The target was the divalent-cation tolerance protein CutA from Rhodospirillales.

Target sequence: MTEDSLCFVYITASSKGEANSIGELLVQQKLAACVNIFDEMTSIYRWQGKIEKSSEFVIIAKTHQLLVDDLCEKVKQIHSYECPCIVSIPVEGGNHEFLDWIGQQVIERK

Starting nanobody, numbered sequentially: QVQLQQSGGGLVQAGGSLRLSCAASGRISSIRVVGWFRQAPGKEREFVGGINWVLNVPTYADSVRGRFTISRDDAKATVYLQMNSLKPEDTAVYYCATGKLRPGSNVLSSSAIWGQGTQVTVSS

Predicted starting complex, target first:
Amino acid sequence: MTEDSLCFVYITASSKGEANSIGELLVQQKLAACVNIFDEMTSIYRWQGKIEKSSEFVIIAKTHQLLVDDLCEKVKQIHSYECPCIVSIPVEGGNHEFLDWIGQQVIERK
Amino acid sequence: QVQLQQSGGGLVQAGGSLRLSCAASGRISSIRVVGWFRQAPGKEREFVGGINWVLNVPTYADSVRGRFTISRDDAKATVYLQMNSLKPEDTAVYYCATGKLRPGSNVLSSSAIWGQGTQVTVSS
């Protein structure tokens, strides 16, 4: 438990509408301070021995590491995917005023 | 243990409209996605559109965008496919299905539950 353990959470979604709804929910529930939602991207992956290509949308949620489990459970409850990509990426530094702002906007954990 | 019952369908002239219904019963709380698919004779089944039931967010295949609309009636546990401006190439058996999607796709996982199918025929 550290107050400087901030992270980005990388989330993929099946549509722009789903990405928008997930992002709004995470900010509304203070599981993220803010989110960025990117336009359509190409995903390439192997599934059951086949190479598949599809379109997805990216959400980057900016939050505290202590909230990642709660964030992940919330997203899983509303996500269309059986196994959604929800992974954290630690923030090792940056604009301290922005990083402090992230911590102020999310649910306080002990 | 969700069951799906389809209704609607039939024969319609090009430019006409139809509404298909997909009513769910059983464990309604387990519903995540309801999708619409269609299969013409000799062709592979293709995605038409779907709705994230929990978020009430629809998605459409490019071939039907702007012409088809998906909505839900939460009280009746029913999803509707409103098909407008129908074309002969829309002729197919239409299926609804519920389940979760494979990551990165509009393909339902192997545990999906399928409705019985309904024929839509669009005459020129």
């Amino acid at each position: 438990m550290t107050e400087d353990s901030l992270c980005f959470v990388y989330i993929t979604a099946s549509s722009k509408g789903e990405a928008n709804s997930i992002g709004e929910l995470l900010v509304q529930q203070k599981l993220a301070a803010c989110v960025n939602i990117f336009d359509e991207m190409t995903s390439i992956y192997r599934w059951q021995g086949k190479i598949e290509k599809s379109s997805e949308f990216v959400i980057i949620a900016k939050t505290h590491q202590l909230l990642v489990d709660d964030l992940c459970e919330k997203v899983k409850q509303i996500h269309s995917y059986e196994c959604p990509c929800i992974v954290s990426i630690p923030v090792e530094g940056g604009n301290h005023e922005f990083l402090d702002w992230i911590g102020q906007q999310v649910i306080e954990r002990k | 243990q969700v069951q799906l019952q389809q209704s609607g369908g039939g024969l319609v002239q090009a430019g006409g409209s139809l509404r298909l219904s997909c009513a769910a019963s059983g464990r309604i709380s387990s519903i995540r996605v309801v999708g619409w698919f269609r299969q013409a004779p000799g062709k592979e089944r293709e995605f038409v559109g779907g709705i994230n039931w929990v978020l009430n967010v629809p998605t459409y295949a490019d071939s039907v965008r702007g012409r088809f609309t998906i909505s839900r009636d939460d009280a009746k546990a029913t999803v509707y496919l409103q098909m407008n401006s129908l074309k002969p190439e829309d002729t197919a058996v239409y299926y609804c299905a519920t389940g979760k999607l494979r990551p990165g796709s509009n393909v339902l996982s192997s545990s999906a539950i399928w409705g019985q199918g309904t024929q839509v025929t669009v005459s020129s």

Binding was never measured; all structures and outcomes here are computed predictions.

Versus the running best, initially the starting nanobody, the R32L/L55E candidate was probably much the weaker binder. In CDR1, R32 had hydrogen-bonded to the target backbone at K76, Q77 and H79, while L55 in CDR2 lay against target S21 and I78. Leucine cannot make those side-chain bonds, and glutamate suits a hydrophobic neighbour poorly. Either could have mattered, but the modelled complex was too uncertain to tell.

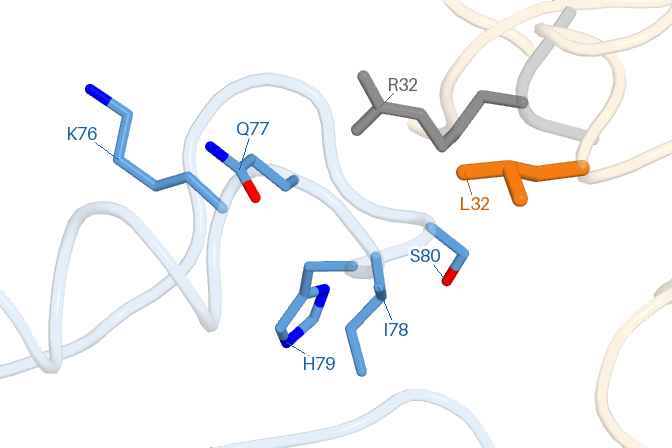
R32L near target K76, Q77, I78, H79 and S80, with the old side chain gray, the new orange and target residues blue. The close-ups each come from a single predicted structure, whose polar contacts are dashed; only those that persist from model to model count as bonds in the text.

Carrying K100L in CDR3, the binder formed a stronger predicted interaction than the running best did. Lysine had rested against target E82 without a salt bridge. Leucine kept that contact and added target Y81, suggesting that covering the aromatic ring was worth more than a positive charge. The mutation was kept.

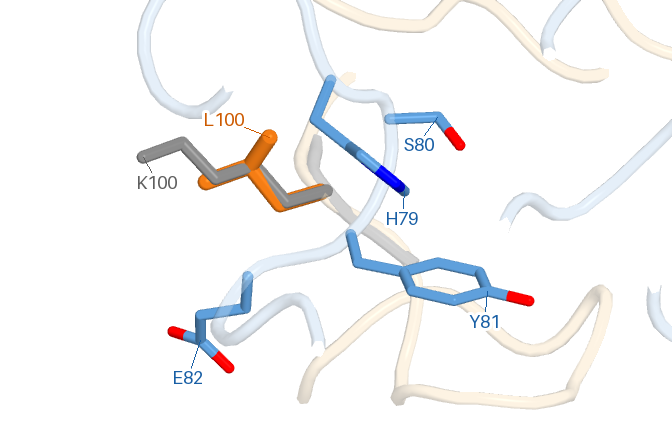
K100L near target Y81 and E82.

The candidate bearing V54P and S105T was predicted to engage the target more tightly and became the running best. In CDR2, proline contacted target I78 as valine had. In CDR3, S105 had grazed target Y45 and Y81, whereas threonine grazed only Y45, and binder L101 also lost contact with Y81. These contacts did not explain the gain, though proline may have stiffened its loop.

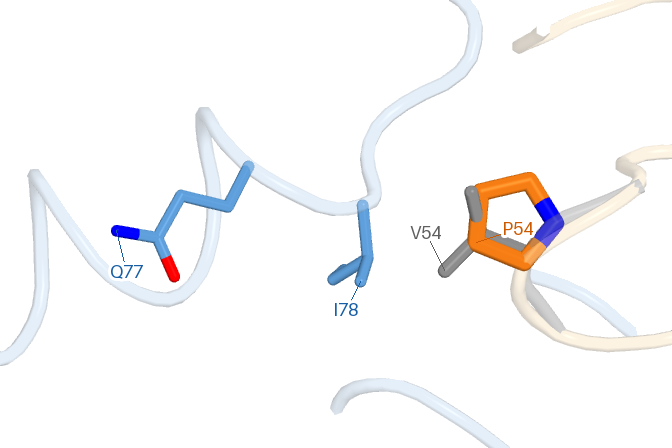
V54P near target Q77 and I78.

S29D and P103R, compared with the running best, produced tighter computed binding, and both were carried forward. CDR1 position 29 made no lasting target contact in either form. In CDR3, P103 had lain against target Y81 and C83; arginine lay against Y81 and P84 and hydrogen-bonded to the C83 backbone. That bond plausibly helped, although neither mutation was tested alone.

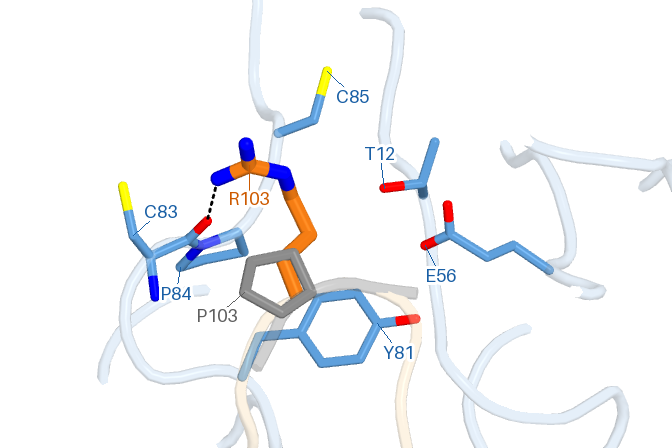
P103R near target Y81, C83 and P84.

Versus the running best, the I28T/I31L candidate was probably an equally good binder. Neither CDR1 position held a stable target contact before or after, which fitted their tolerance of change. The mutations were not kept.

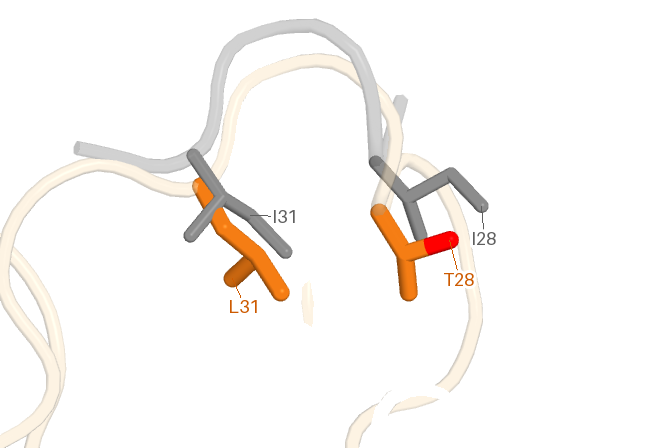
I28T and I31L, with no target residue near enough to draw.

Carrying S110E and S111K, the binder formed a predicted interaction that roughly matched that of the running best, which stayed in place. Like the serines they replaced, the charged CDR3 residues found no consistent partner on the target.

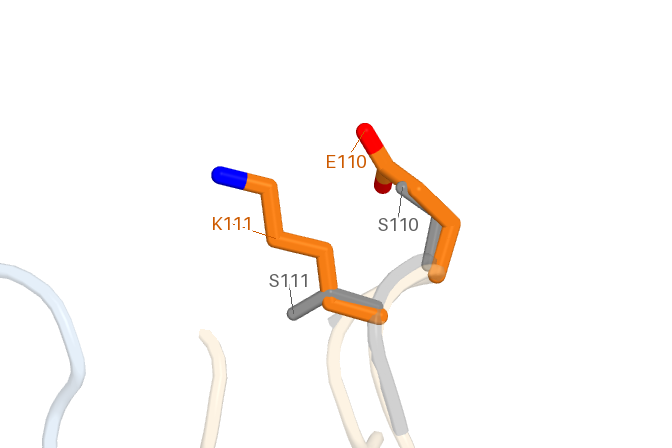
S110E and S111K, with no target residue within drawing range.

The binder bearing N106D was predicted to engage the target less tightly than the running best and was dropped. This CDR3 residue gained a negative charge but had no persistent target contact either way, so the contacts left the loss unexplained.

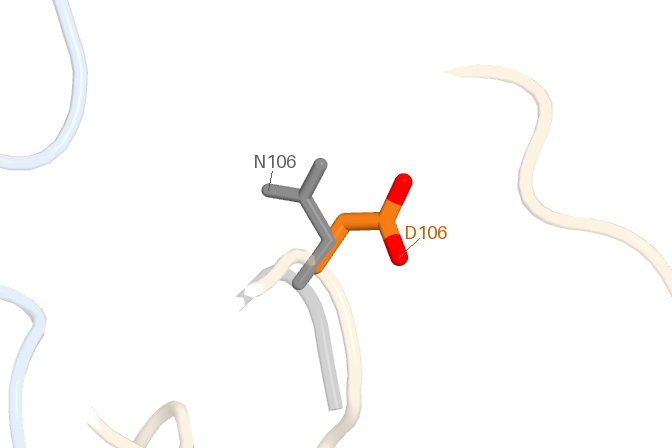
N106D, with no target residue close enough to show.

R102K and G104A in CDR3 produced looser modelled binding than the running best and were discarded. Lysine kept arginine's contact with target W47, but the salt bridge moved from target E52 to E82. The G104 backbone had hydrogen-bonded to target S54 and Y81; alanine's bonded to S54 and Y45, and the residue pressed against target Y45 and E56. Binder R103 came away from target Y81 and P84, perhaps because the extra methyl shifted the loop.

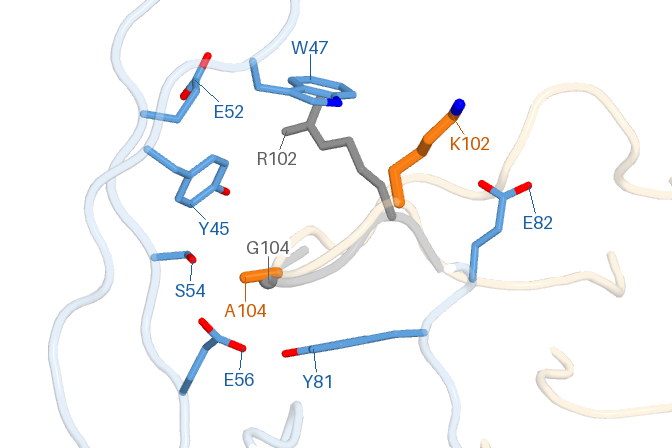
R102K and G104A near target Y45, W47, E52, S54, E56, Y81 and E82.

Versus the running best, the R32Y/G104I candidate was probably a far weaker binder, and it was dropped. It could not be placed reliably on the target. Tyrosine cannot reproduce arginine's spread of hydrogen bonds to the target backbone, and isoleucine may have crowded glycine's site by target S54 and Y81.

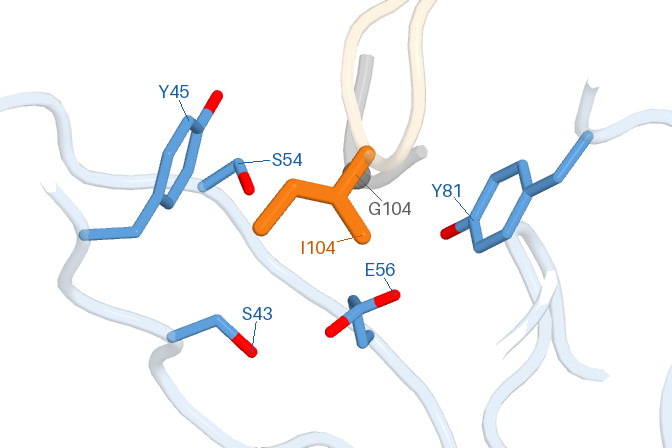
G104I near target Y45, S54, E56 and Y81.

Carrying L101F and G104D, the binder formed a weaker predicted interaction, leaving the running best unchanged. In CDR3, F101 kept leucine's backbone hydrogen bonds to target S80 and E82 but lost its packing against S80. D104 hydrogen-bonded to target Y45 and S54, yet sat near target E56, where like charges would be expected to repel. Binder R102 also lost its salt bridge, and R103 its bond to target C83.

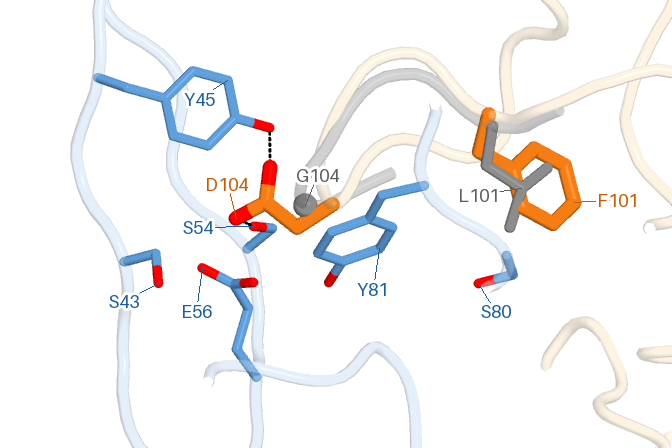
L101F and G104D near target Y45, S54, E56, S80 and Y81.

The binder bearing N52G was predicted to engage the target far less tightly than the running best and was set aside. In CDR2, asparagine had hydrogen-bonded to target E18 and the backbone of target I78. Glycine has no side chain to do this, and no reliable complex emerged, pointing to the amide as an anchor.

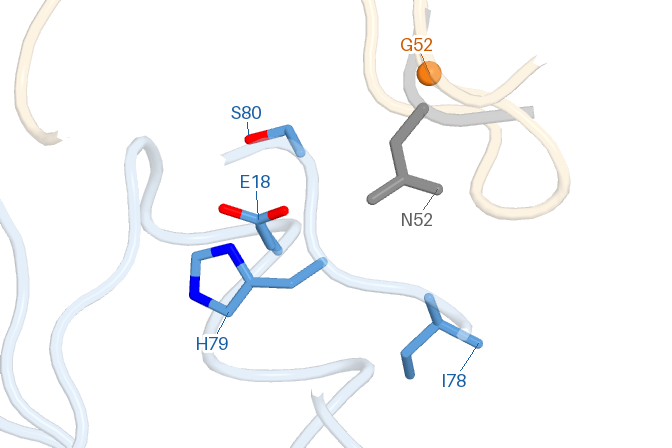
N52G near target E18 and I78.

T59R and L100I, compared with the running best, produced much looser computed binding and were rejected. In CDR2, T59 had only brushed target S15, while arginine bonded to the target's S14 backbone. I100 retained target E82 but lost Y81, possibly because its earlier branching fitted less well. Binder R103 traded target C83 and P84 for a hydrogen bond to Y45 and a salt bridge with E56. The new polar contacts evidently did not compensate.

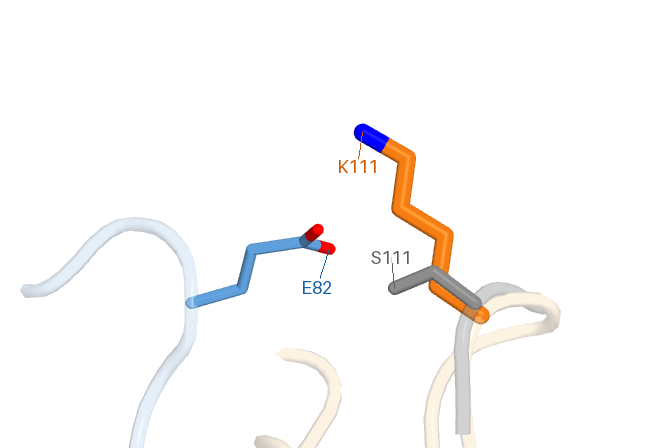
L100I near target Y81 and E82.

Versus the running best, the I28T/S111K candidate was probably about as good a binder, and it was not retained. Position 28 still had no stable contact, K111 merely grazed target E82, and binder V57 lost contact with target E18 at no apparent net cost.

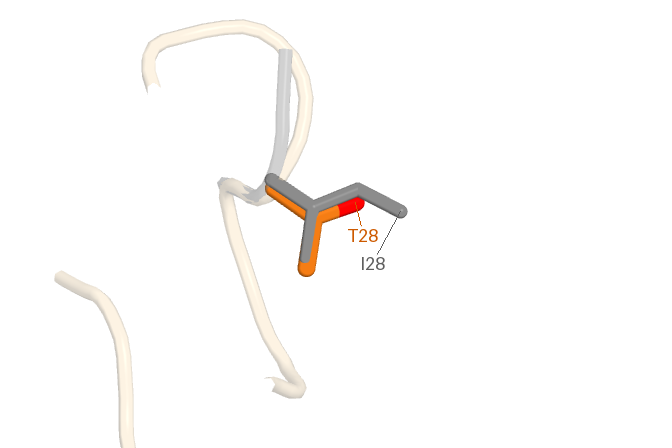
I28T, with no target residue near enough to draw.

Carrying I28T alone, the binder formed a predicted interaction on a par with that of the running best, which was retained. Neither side chain engaged the target steadily.

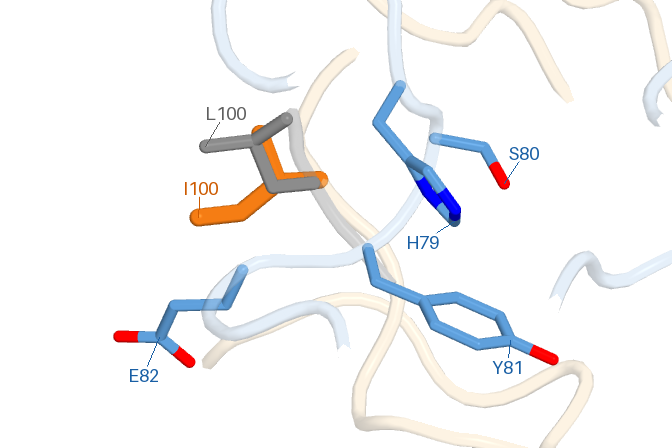
L100I near target H79, S80, Y81 and E82.

The binder bearing G104S was predicted to engage the target less tightly than the running best and was dropped. Serine gained hydrogen bonds to target Y45 and E56 but lost glycine's backbone bond to Y81, while binder R103 let go of target C83 and P84. Even a small side chain here seemed to disturb the loop's fit.

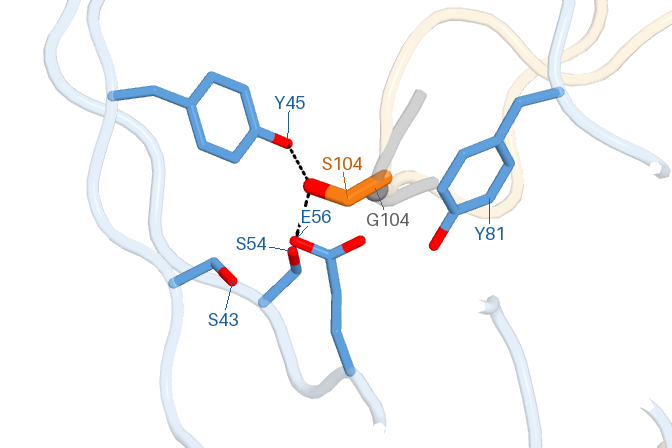
G104S near target Y45, S54, E56 and Y81.

R102Y, compared with the running best, produced roughly equivalent modelled binding and was not kept. Tyrosine gave up the contact with target W47 and the salt bridge to E52, only skimming target Y81 and E82. Arginine's contacts therefore appeared dispensable.

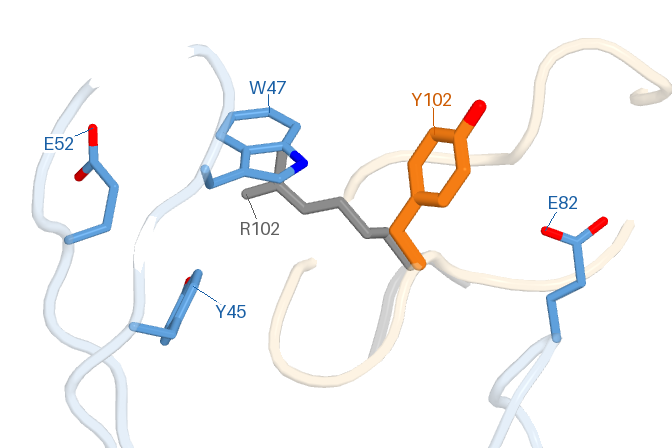
R102Y near target W47, E52 and E82.

Versus the running best, the P54V/G104H candidate was probably the weaker binder, and it was discarded. Valine still touched target I78. Histidine lay against target Y45 and bonded to E56 but, like serine, lost the backbone bond to target Y81. Binder R103 again left target P84.

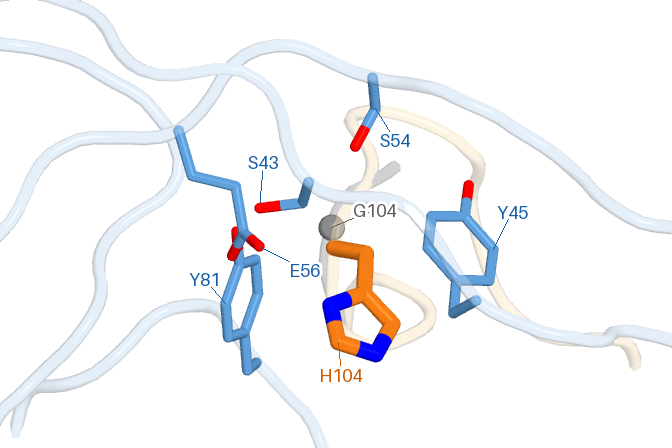
G104H near target Y45, S54, E56 and Y81.

Carrying R32T and P54V, the binder formed a weaker predicted interaction and did not replace the running best. Valine preserved the contact with target I78, but threonine only brushed target I78 and H79, probably too short to make arginine's bonds to the backbone. Losing proline may also have contributed.

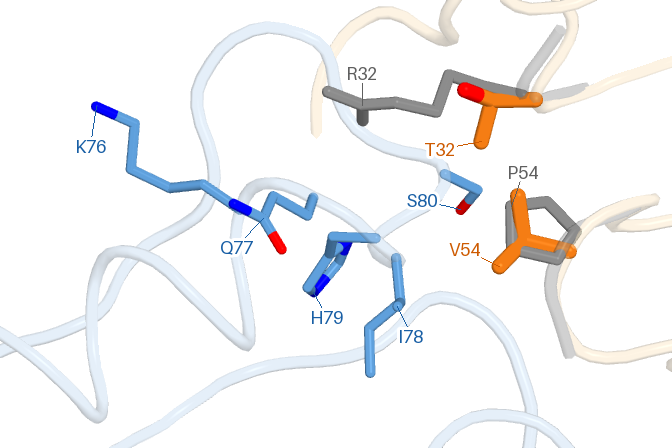
R32T and P54V near target K76, Q77, I78 and H79.

The binder bearing L101H and R102T was predicted to engage the target far less tightly than the running best. H101 kept the backbone bonds but lost packing against target S80, and T102 kept target W47 without the salt bridge. Binder R32 lost its bond to target H79, and R103 its hold on target Y81 and C83. Since R102Y had tolerated losing the salt bridge, this wider disruption was the likelier cause.

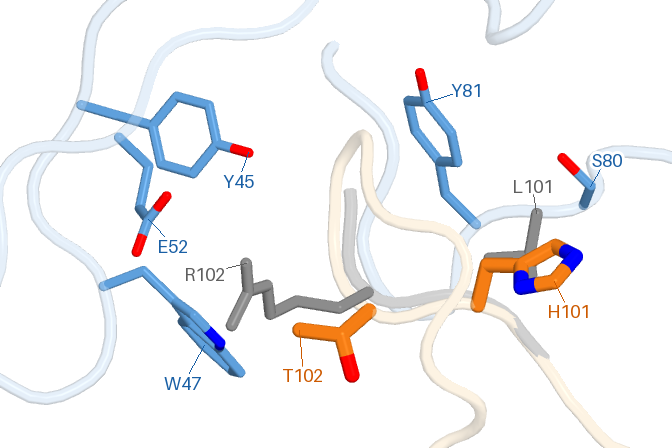
L101H and R102T near target W47, E52, S80 and Y81.

The best design overall carried S29D, V54P, K100L, P103R and S105T. It was predicted to bind far better than the start, with moderate confidence in its interface.

Final sequence: QVQLQQSGGGLVQAGGSLRLSCAASGRIDSIRVVGWFRQAPGKEREFVGGINWPLNVPTYADSVRGRFTISRDDAKATVYLQMNSLKPEDTAVYYCATGLLRRGTNVLSSSAIWGQGTQVTVSS

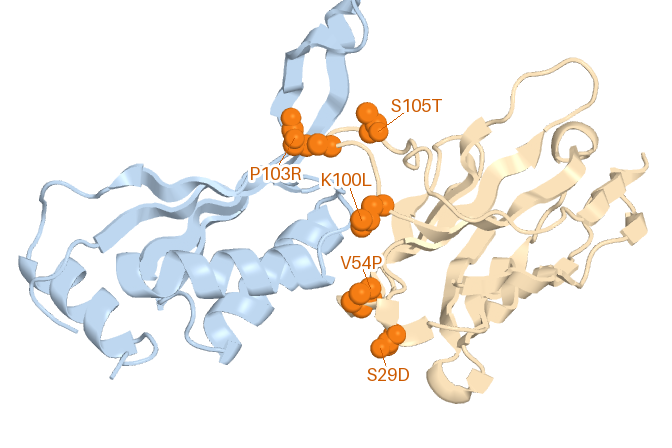
The final complex, with the target pale blue, the binder pale orange and mutated side chains as orange spheres.

The predictions favored a binder that gripped the target's K76 to P84 stretch, often by its backbone. That meant long hydrogen-bond donors at R32 and R103, an amide at N52, and L101 pairing backbone to backbone with target S80 and E82. They also favored nonpolar side chains at P54 and L55 against target I78, leucine at 100 against target Y81, and glycine at 104. Binder positions 28, 31, 102, 110 and 111 each tolerated some change. They argued against removing the N52 amide, placing aspartate at 106 or adding a side chain at 104, and disfavored every candidate that replaced R32 or L101 or pulled R103 away from target C83 and P84.